Side-chain replacements in a minibinder against a CENP-V/GFA domain

The target, a CENP-V/GFA domain-containing protein from Gammaproteobacteria, has the sequence: MKKITGGCLCGSVTFEVSNDFSQFHLCHCQQCQKITGSAHASNLFCKSSHITWLAGTDKTKRFDYPDRHFARVFCTECGTGLPYLVNKGKTLIVPAGSLDLDEETVLNVAPQDNIFWHERAAWYDAALAAPTFAGFPK

The starting binder, 69 residues long, has the sequence: GEDDEVDFDPDAEDVLTFYLVMGAFQLTHKQALEFEKRALAAAAQGVKSKKKFQRLLSEIADEVKAELQ

Co-folded model of the target and the binder:
């Protein structure tokens, strides 16, 4: 079974996870916008047993929203969102952006939907229509 | 066979997991506990169609949100 490495931006926290995800959802709800600072969360699902933390778990912190089962784990040194346990510890949510992906390392699943679309960022439709540049705009 | 029914198949488990996770993000702890109770009871009745189960769980989530504020 192939493993994918991942970690935070600063390198303090590293992990690997089995490339055996069961679901992939892009969530546009207001909570996901707030916690990511972006248009949506990119939530990969797998069993909690599929991750191995390699380094730096003492530099992680978990936030649990007081009145909901909404959570985030992040690197205390750089703020990067990291994998976190939900569903009474049985399910792991992996932020897709925390994974080291390239042409030779591709996920076993593709995004299957955009959920809570009615809550999407007011600017998101414009973002989809904006021109693209390979680097800085020209 | 054509008459084989699965009381709890893998597709139903994925749907249930999705709602217990992503649905719970939108529910209070009290609502989520009641949702889980009803969702597990619904799954125990047997699931013949992924789409029908998704609709049922969506309806349960809406009911729980309305009943437990």

The site combines target strand residues, including His25, Phe45, Val86 and Ile93, with loops bearing Asp67 to Phe70, Lys88, Ile115 and Phe116. The binder's first helix presents Phe18, Val21, Met22, Ala24, Phe25 and Gln26 to this surface, and its second helix adds His29 and Glu36. Every structure here, and every gain, loss or lack of change, is a computational estimate rather than a measurement.

Each candidate carries one or more replacements in the binder and is compared with the baseline, the best design up to that point.

Given F18R/M22F/L27M/A32V, predicted binding to the target drops sharply. In the baseline, binder Phe18 rests against target His25 and Ile115, and binder Met22 against target Cys27, Phe45 and Ile115; the other two positions only graze the target. The candidate cannot be placed reliably. A charge and a rigid ring may both suit this largely nonpolar patch poorly, but the four replacements cannot be judged separately.

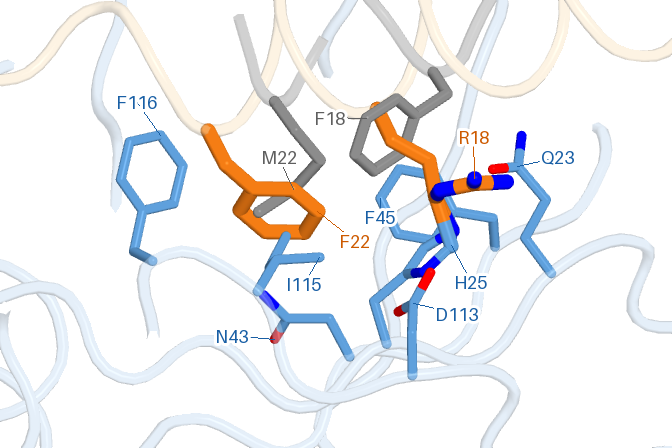
M22F and F18R near target His25, Phe45, Ile115 and Phe116, with old side chains in gray, new ones in orange and target residues in blue. These views use one predicted model apiece and draw its polar contacts as dashes; the text goes by what most predictions agree on, which may be fewer bonds.

The V21M/L27W form is predicted to grip the target far less tightly. Binder Val21 sits among target Phe45, Val86, Asn87 and Ile93, while Leu27 skims the target's Asp67 to His69 loop. Both replacements need more room, so crowding is plausible, although no dependable bound structure emerges to confirm it.

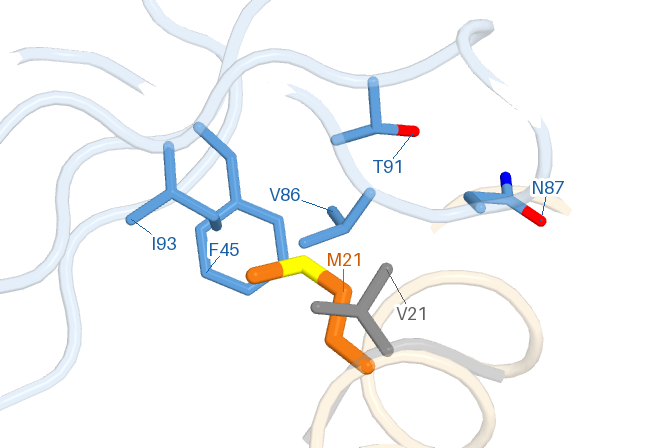
V21M laid onto the earlier design's pose, near target Phe45, Val86, Asn87 and Ile93.

For F18H, the computed verdict is strongly unfavorable. Histidine keeps a flat ring where phenylalanine meets target His25 and Ile115, but it is smaller and more polar. The binder's placement becomes uncertain, suggesting that a ring alone is insufficient here.

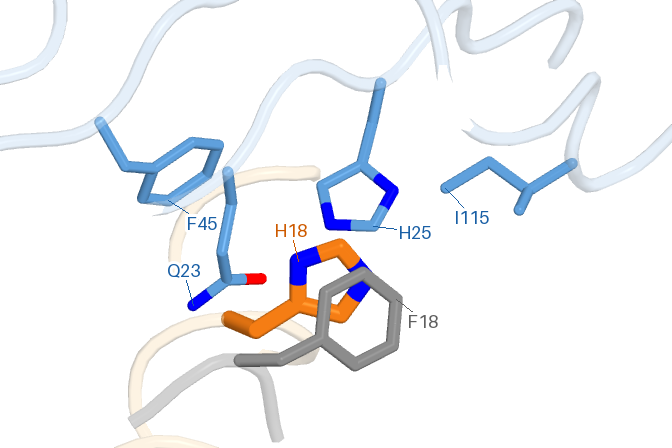
F18H beside target Gln23, His25, Phe45 and Ile115.

With F18E, modelled binding falls steeply, and no clear docking arrangement remains. A carboxylate beside target Ile115 would have to shed water while offering little of the nonpolar surface that phenylalanine supplies.

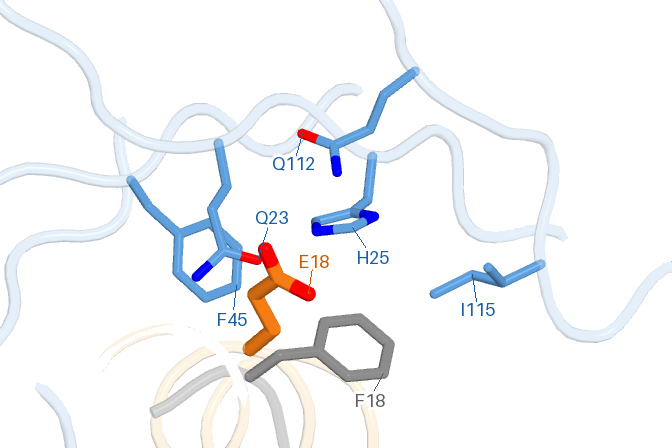
F18E laid onto the earlier design's pose, near target His25, Phe45 and Ile115.

The F18A/A24G/F25L/E36D form is expected to hold the target less tightly. Every replacement shrinks a contacting side chain. Besides losing the Phe18 ring, the binder trims Ala24 beside target His69, gives up the Phe25 ring against target His69 and Phe70, and shortens the acid that pairs with target Lys88. Its position is unresolved, and no single replacement can be blamed.

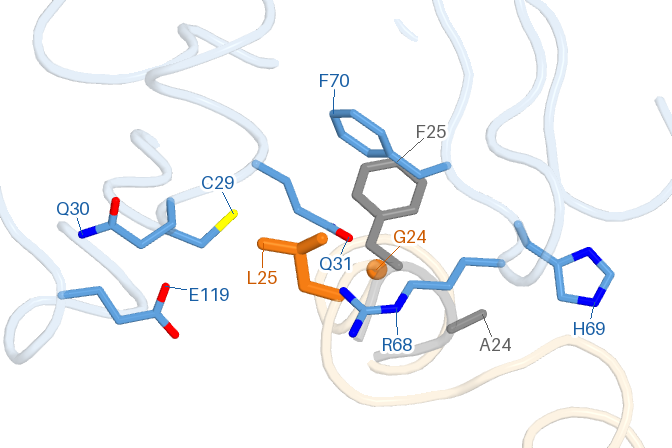
F25L and A24G laid onto the earlier design's pose, near target Gln31, His69 and Phe70.

The computed call on T28V is strongly unfavorable. Binder Thr28 only brushes target Asp67 and Arg68, so its contacts do not explain why the candidate has no well-defined bound position. Valine has a similar shape but lacks the hydroxyl, which might help cap the start of the binder's second helix.

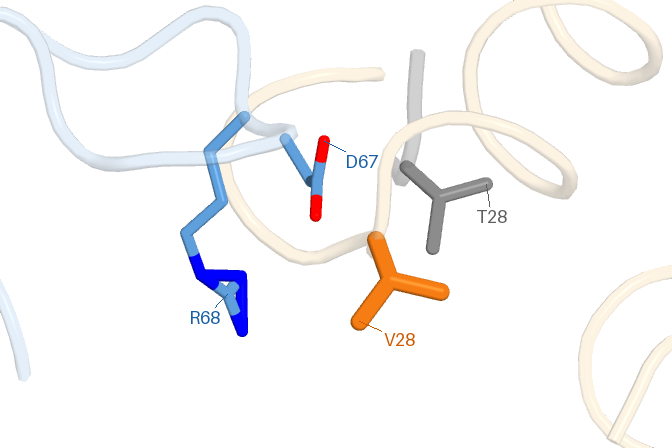
T28V beside target Asp67 and Arg68.

Predicted binding drops greatly with F18L/E36K. Leucine remains hydrophobic but offers no flat face to target His25 and Ile115. Lysine puts a positive charge where binder Glu36 forms a salt bridge with target Lys88. Either could account for the lack of a convincing complex.

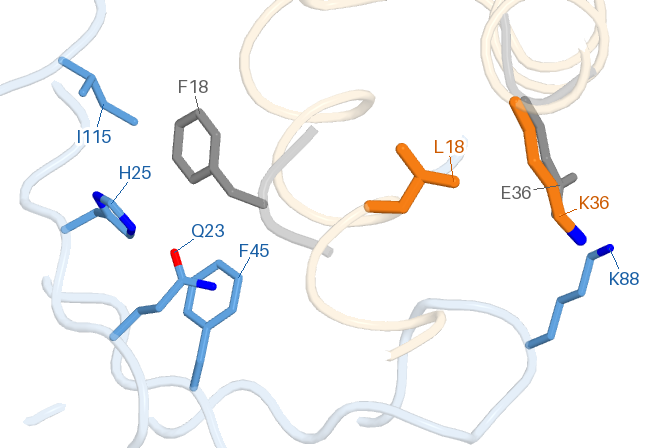
F18L and E36K laid onto the earlier design's pose, with target His25, Ile115 and Lys88.

The A24Y form grips the target much less tightly in the prediction. Binder Ala24 lies against target His69 with only a methyl group. A broad, rigid ring may not fit there, though the candidate's placement is too doubtful to establish a clash.

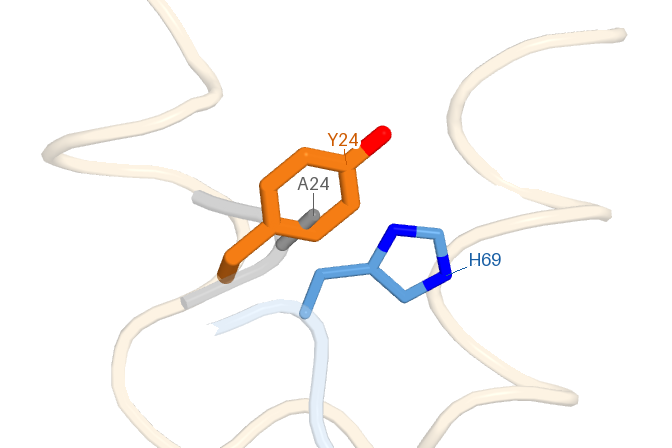
A24Y beside target His69.

E36M receives a strongly unfavorable computed verdict. Methionine is long and flexible like glutamate but uncharged, so it cannot form the salt bridge with target Lys88. No trustworthy arrangement is found, which suggests that the charge pair helps locate the binder.

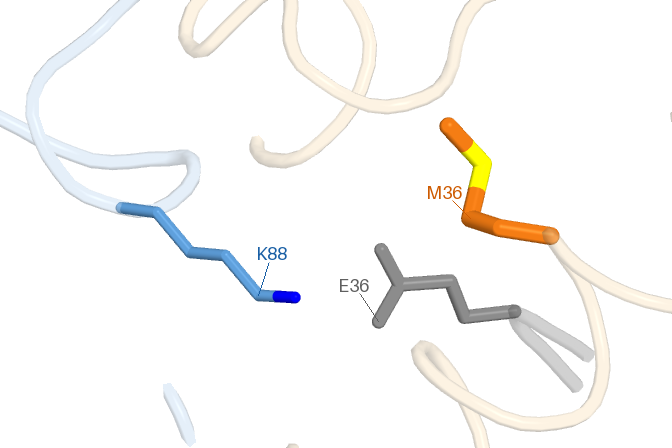
E36M laid onto the earlier design's pose, near target Lys88.

Given A24Q, predicted binding rises. Like alanine, glutamine lies against target His69, but it also hydrogen-bonds to the backbone of target Asn87, and the main chains of binder residue 24 and target His69 now share a hydrogen bond. These polar links may explain the gain.

Nearby contacts shift too. Binder Phe18 reaches target Phe45, binder Met22 trades target Cys27 and Phe45 for Phe116, and binder Phe25 leaves target His69 for Tyr84. A24Q enters the baseline.

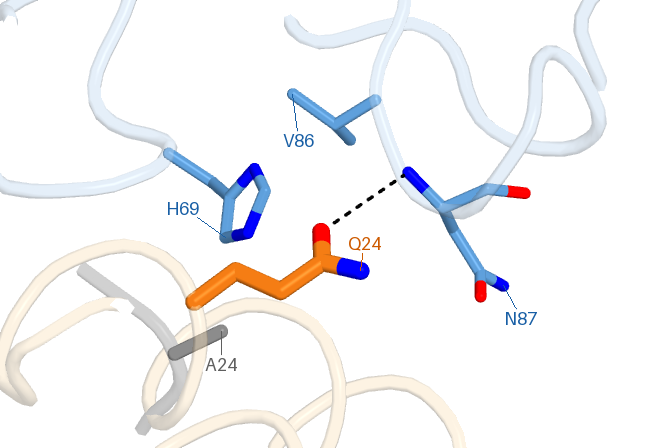
A24Q among target His69, Val86 and Asn87.

The F18N form is predicted to hold the target far more weakly. Binder Phe18 now spans target His25, Phe45 and Ile115, a surface that a small polar amide seems unable to cover. As with histidine and glutamate here, the binder finds no secure position.

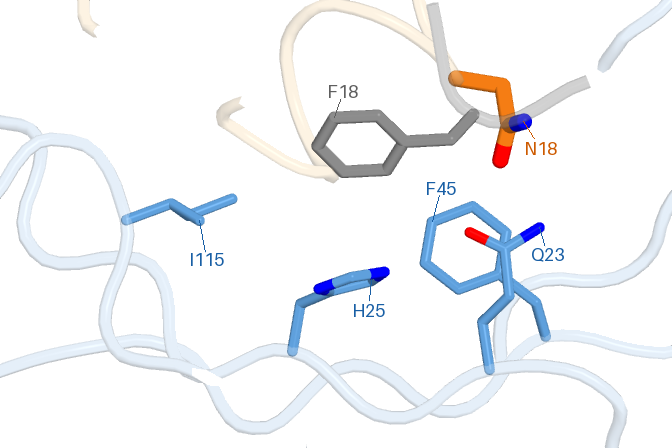
F18N beside target Gln23, His25, Phe45 and Ile115.

For E5R/V21E/F25L/E36P, the computed call is heavily unfavorable. Binder Glu5 has no lasting contact with the target. The other replacements put a charge against target Phe45 and Val86, remove a ring from target Phe70, Tyr84 and Val86, and exchange the partner of target Lys88 for helix-breaking proline. With the complex undefined, their shares in the loss are unknown.

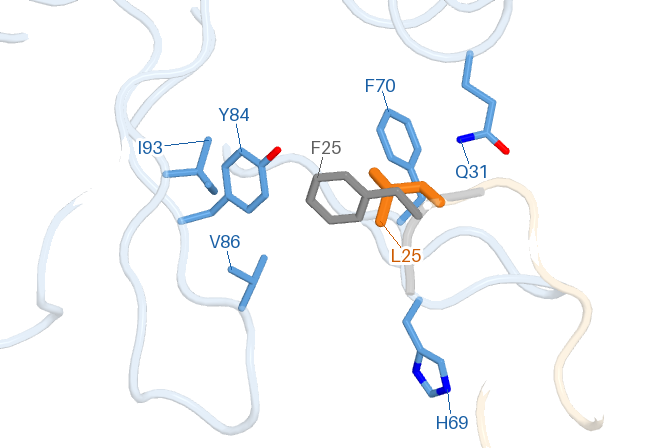
F25L laid onto the earlier design's pose, near target Phe70, Tyr84 and Val86.

With F25E/L27I, modelled binding declines sharply. Glutamate replaces the ring lying against target Phe70, Tyr84 and Val86, and isoleucine alters a loop residue that makes only glancing contact with target Asp67 and Arg68. No reliable structure results. The outcome applies to this pair in this baseline, and says little about either replacement alone.

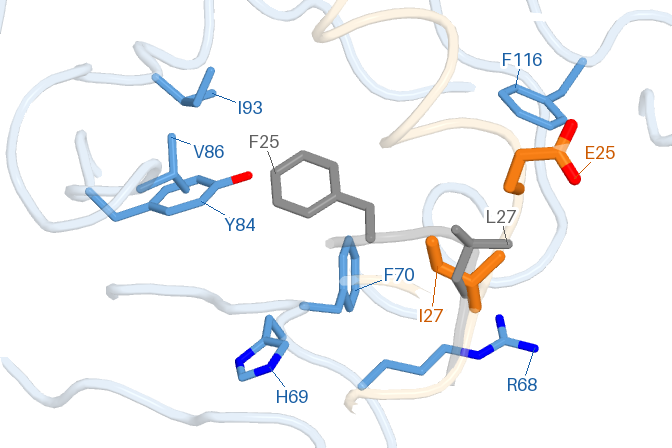
F25E and L27I laid onto the earlier design's pose, near target Arg68, Phe70, Tyr84 and Val86.

The Q24H/H29F form is expected to grip far less tightly. In the baseline, binder His29 lies along target Asp67 to His69, hydrogen-bonding to His69 and to backbone atoms of Pro66, Asp67 and Arg68. A phenylalanine side chain makes no such bonds, and histidine at binder position 24 may miss glutamine's link to target Asn87. Both explanations are tentative, since the candidate does not dock convincingly.

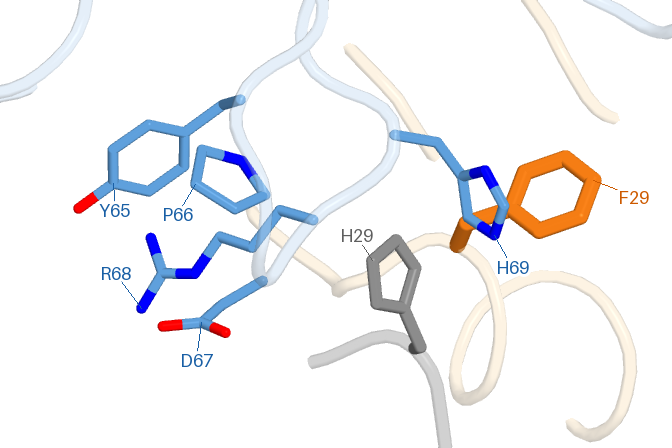
H29F laid onto the earlier design's pose, near target Pro66, Asp67, Arg68 and His69.

The computed verdict on F18E/E36L is strongly unfavorable, with no settled binding mode. The candidate loses both the ring against target His25, Phe45 and Ile115 and the salt bridge to target Lys88. This agrees with the earlier single replacements at these positions.

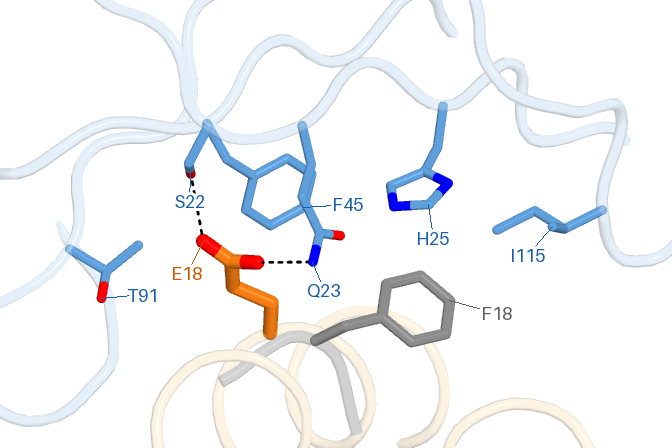
F18E near target His25, Phe45 and Ile115.

Predicted binding rises with F25E/H29K. Binder Glu25 keeps the backbone hydrogen bond to target Gln31 and the contact with Phe70, and gives up target Tyr84 and Val86 while gaining a salt bridge with Arg72. Binder Lys29 still lies along target Asp67 to His69 and bonds to the Pro66 backbone, though histidine's other hydrogen bonds disappear.

Elsewhere, binder Thr17 meets target Thr91, binder Met22 leaves target Ile115 and Phe116, and binder Gln24 loses its bond to target Asn87. The new charge pair may contribute, but F25E was also in a losing candidate, so the gain belongs to the combination. Both replacements join the baseline.

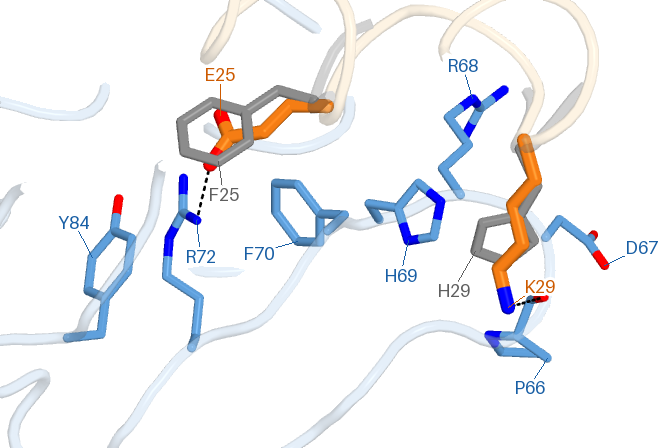
F25E and H29K with target Pro66 to Phe70, Arg72 and Tyr84.

The E5V/A12V/Q24G/L27I form is predicted to grip more tightly. Binder positions 5 and 12 make no persistent target contact before or after, and position 27 remains peripheral. Gly24 gives up side-chain contact with target His69 but preserves the main-chain hydrogen bond to it.

Binder Thr17 and Met22 gain contact with target Phe45 as binder Phe18 loses it, and binder Val21 regains target Ile93. Glycine may let the helix settle differently, but no replacement is isolated, and Gly24 and Ile27 each appeared in earlier losses. All four are carried forward.

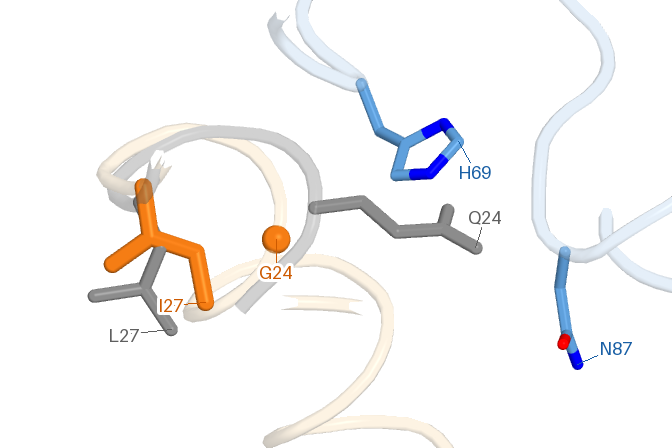
Q24G and L27I, with target His69 and Asn87.

For E36W, the computed call is strongly unfavorable. Here the bound structure can be read: the salt bridge to target Lys88 is gone, and tryptophan finds no stable contact in its place. Binder Met22 picks up target Cys27, apparently without compensating. As with E36M, the missing charge is the likely cause.

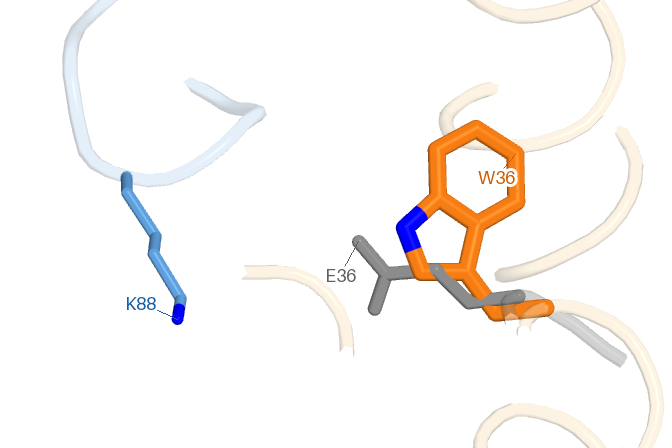
E36W near target Lys88.

Given E25H, predicted binding drops. Histidine retains the backbone hydrogen bond to target Gln31 and the contact with Phe70, and binder Met22 gains target Cys27, but the salt bridge to target Arg72 is lost. This single replacement supports the inference that the acid is useful in this baseline, which stays unchanged.

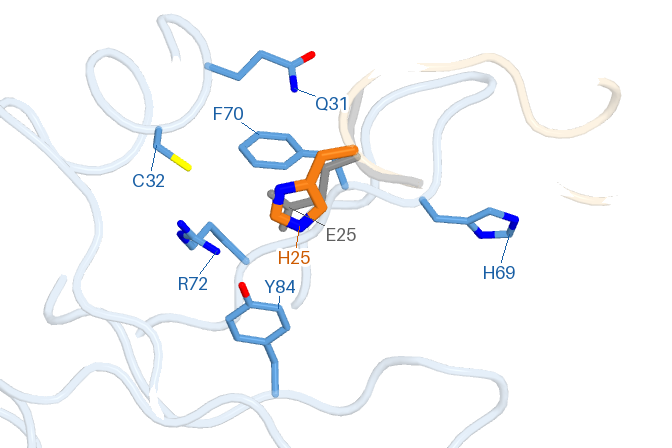
E25H among target Gln31, His69, Phe70, Arg72 and Tyr84.

The best design overall is therefore E5V/A12V/A24G/F25E/L27I/H29K. Its interface is modelled with confidence, and it is predicted to bind far better than the starting design.

Its sequence is: GEDDVVDFDPDVEDVLTFYLVMGGEQITKKQALEFEKRALAAAAQGVKSKKKFQRLLSEIADEVKAELQ

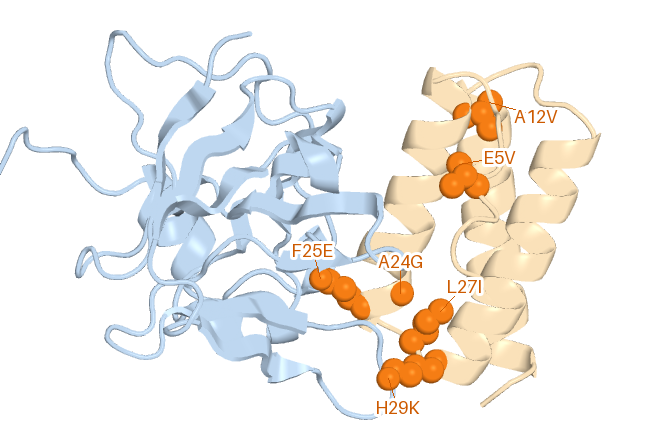
The final complex, with the target in pale blue, the binder in pale orange and side chains that differ from the start as orange spheres.

The predictions favor a binder whose first helix covers the target's nonpolar patch. Phenylalanine at binder position 18, against target His25 and Ile115, is the best-supported choice, since every candidate replacing it fares worse. Binder Thr17, Val21 and Met22 surround target Phe45, with Val21 also reaching target Val86 and Ile93. Longer or charged residues at 21 and a ring at 22 look unpromising, though they were tried only in combinations. Binder Asp14 and Gln26 flank this core, meeting target Gln23 and target Cys29 and Phe116, respectively.

Around the core, the predictions favor glutamate at binder position 36 for target Lys88 and, in the company of Lys29, glutamate at 25 for target Arg72. Along the target's Asp67 to His69 loop, they favor glycine or flexible glutamine at binder position 24, with a main-chain bond to His69, and lysine or histidine at 29. They argue against rings at 24, neutral substitutes for either glutamate in the final interface, and valine in place of binder Thr28, despite how little that residue touches the target.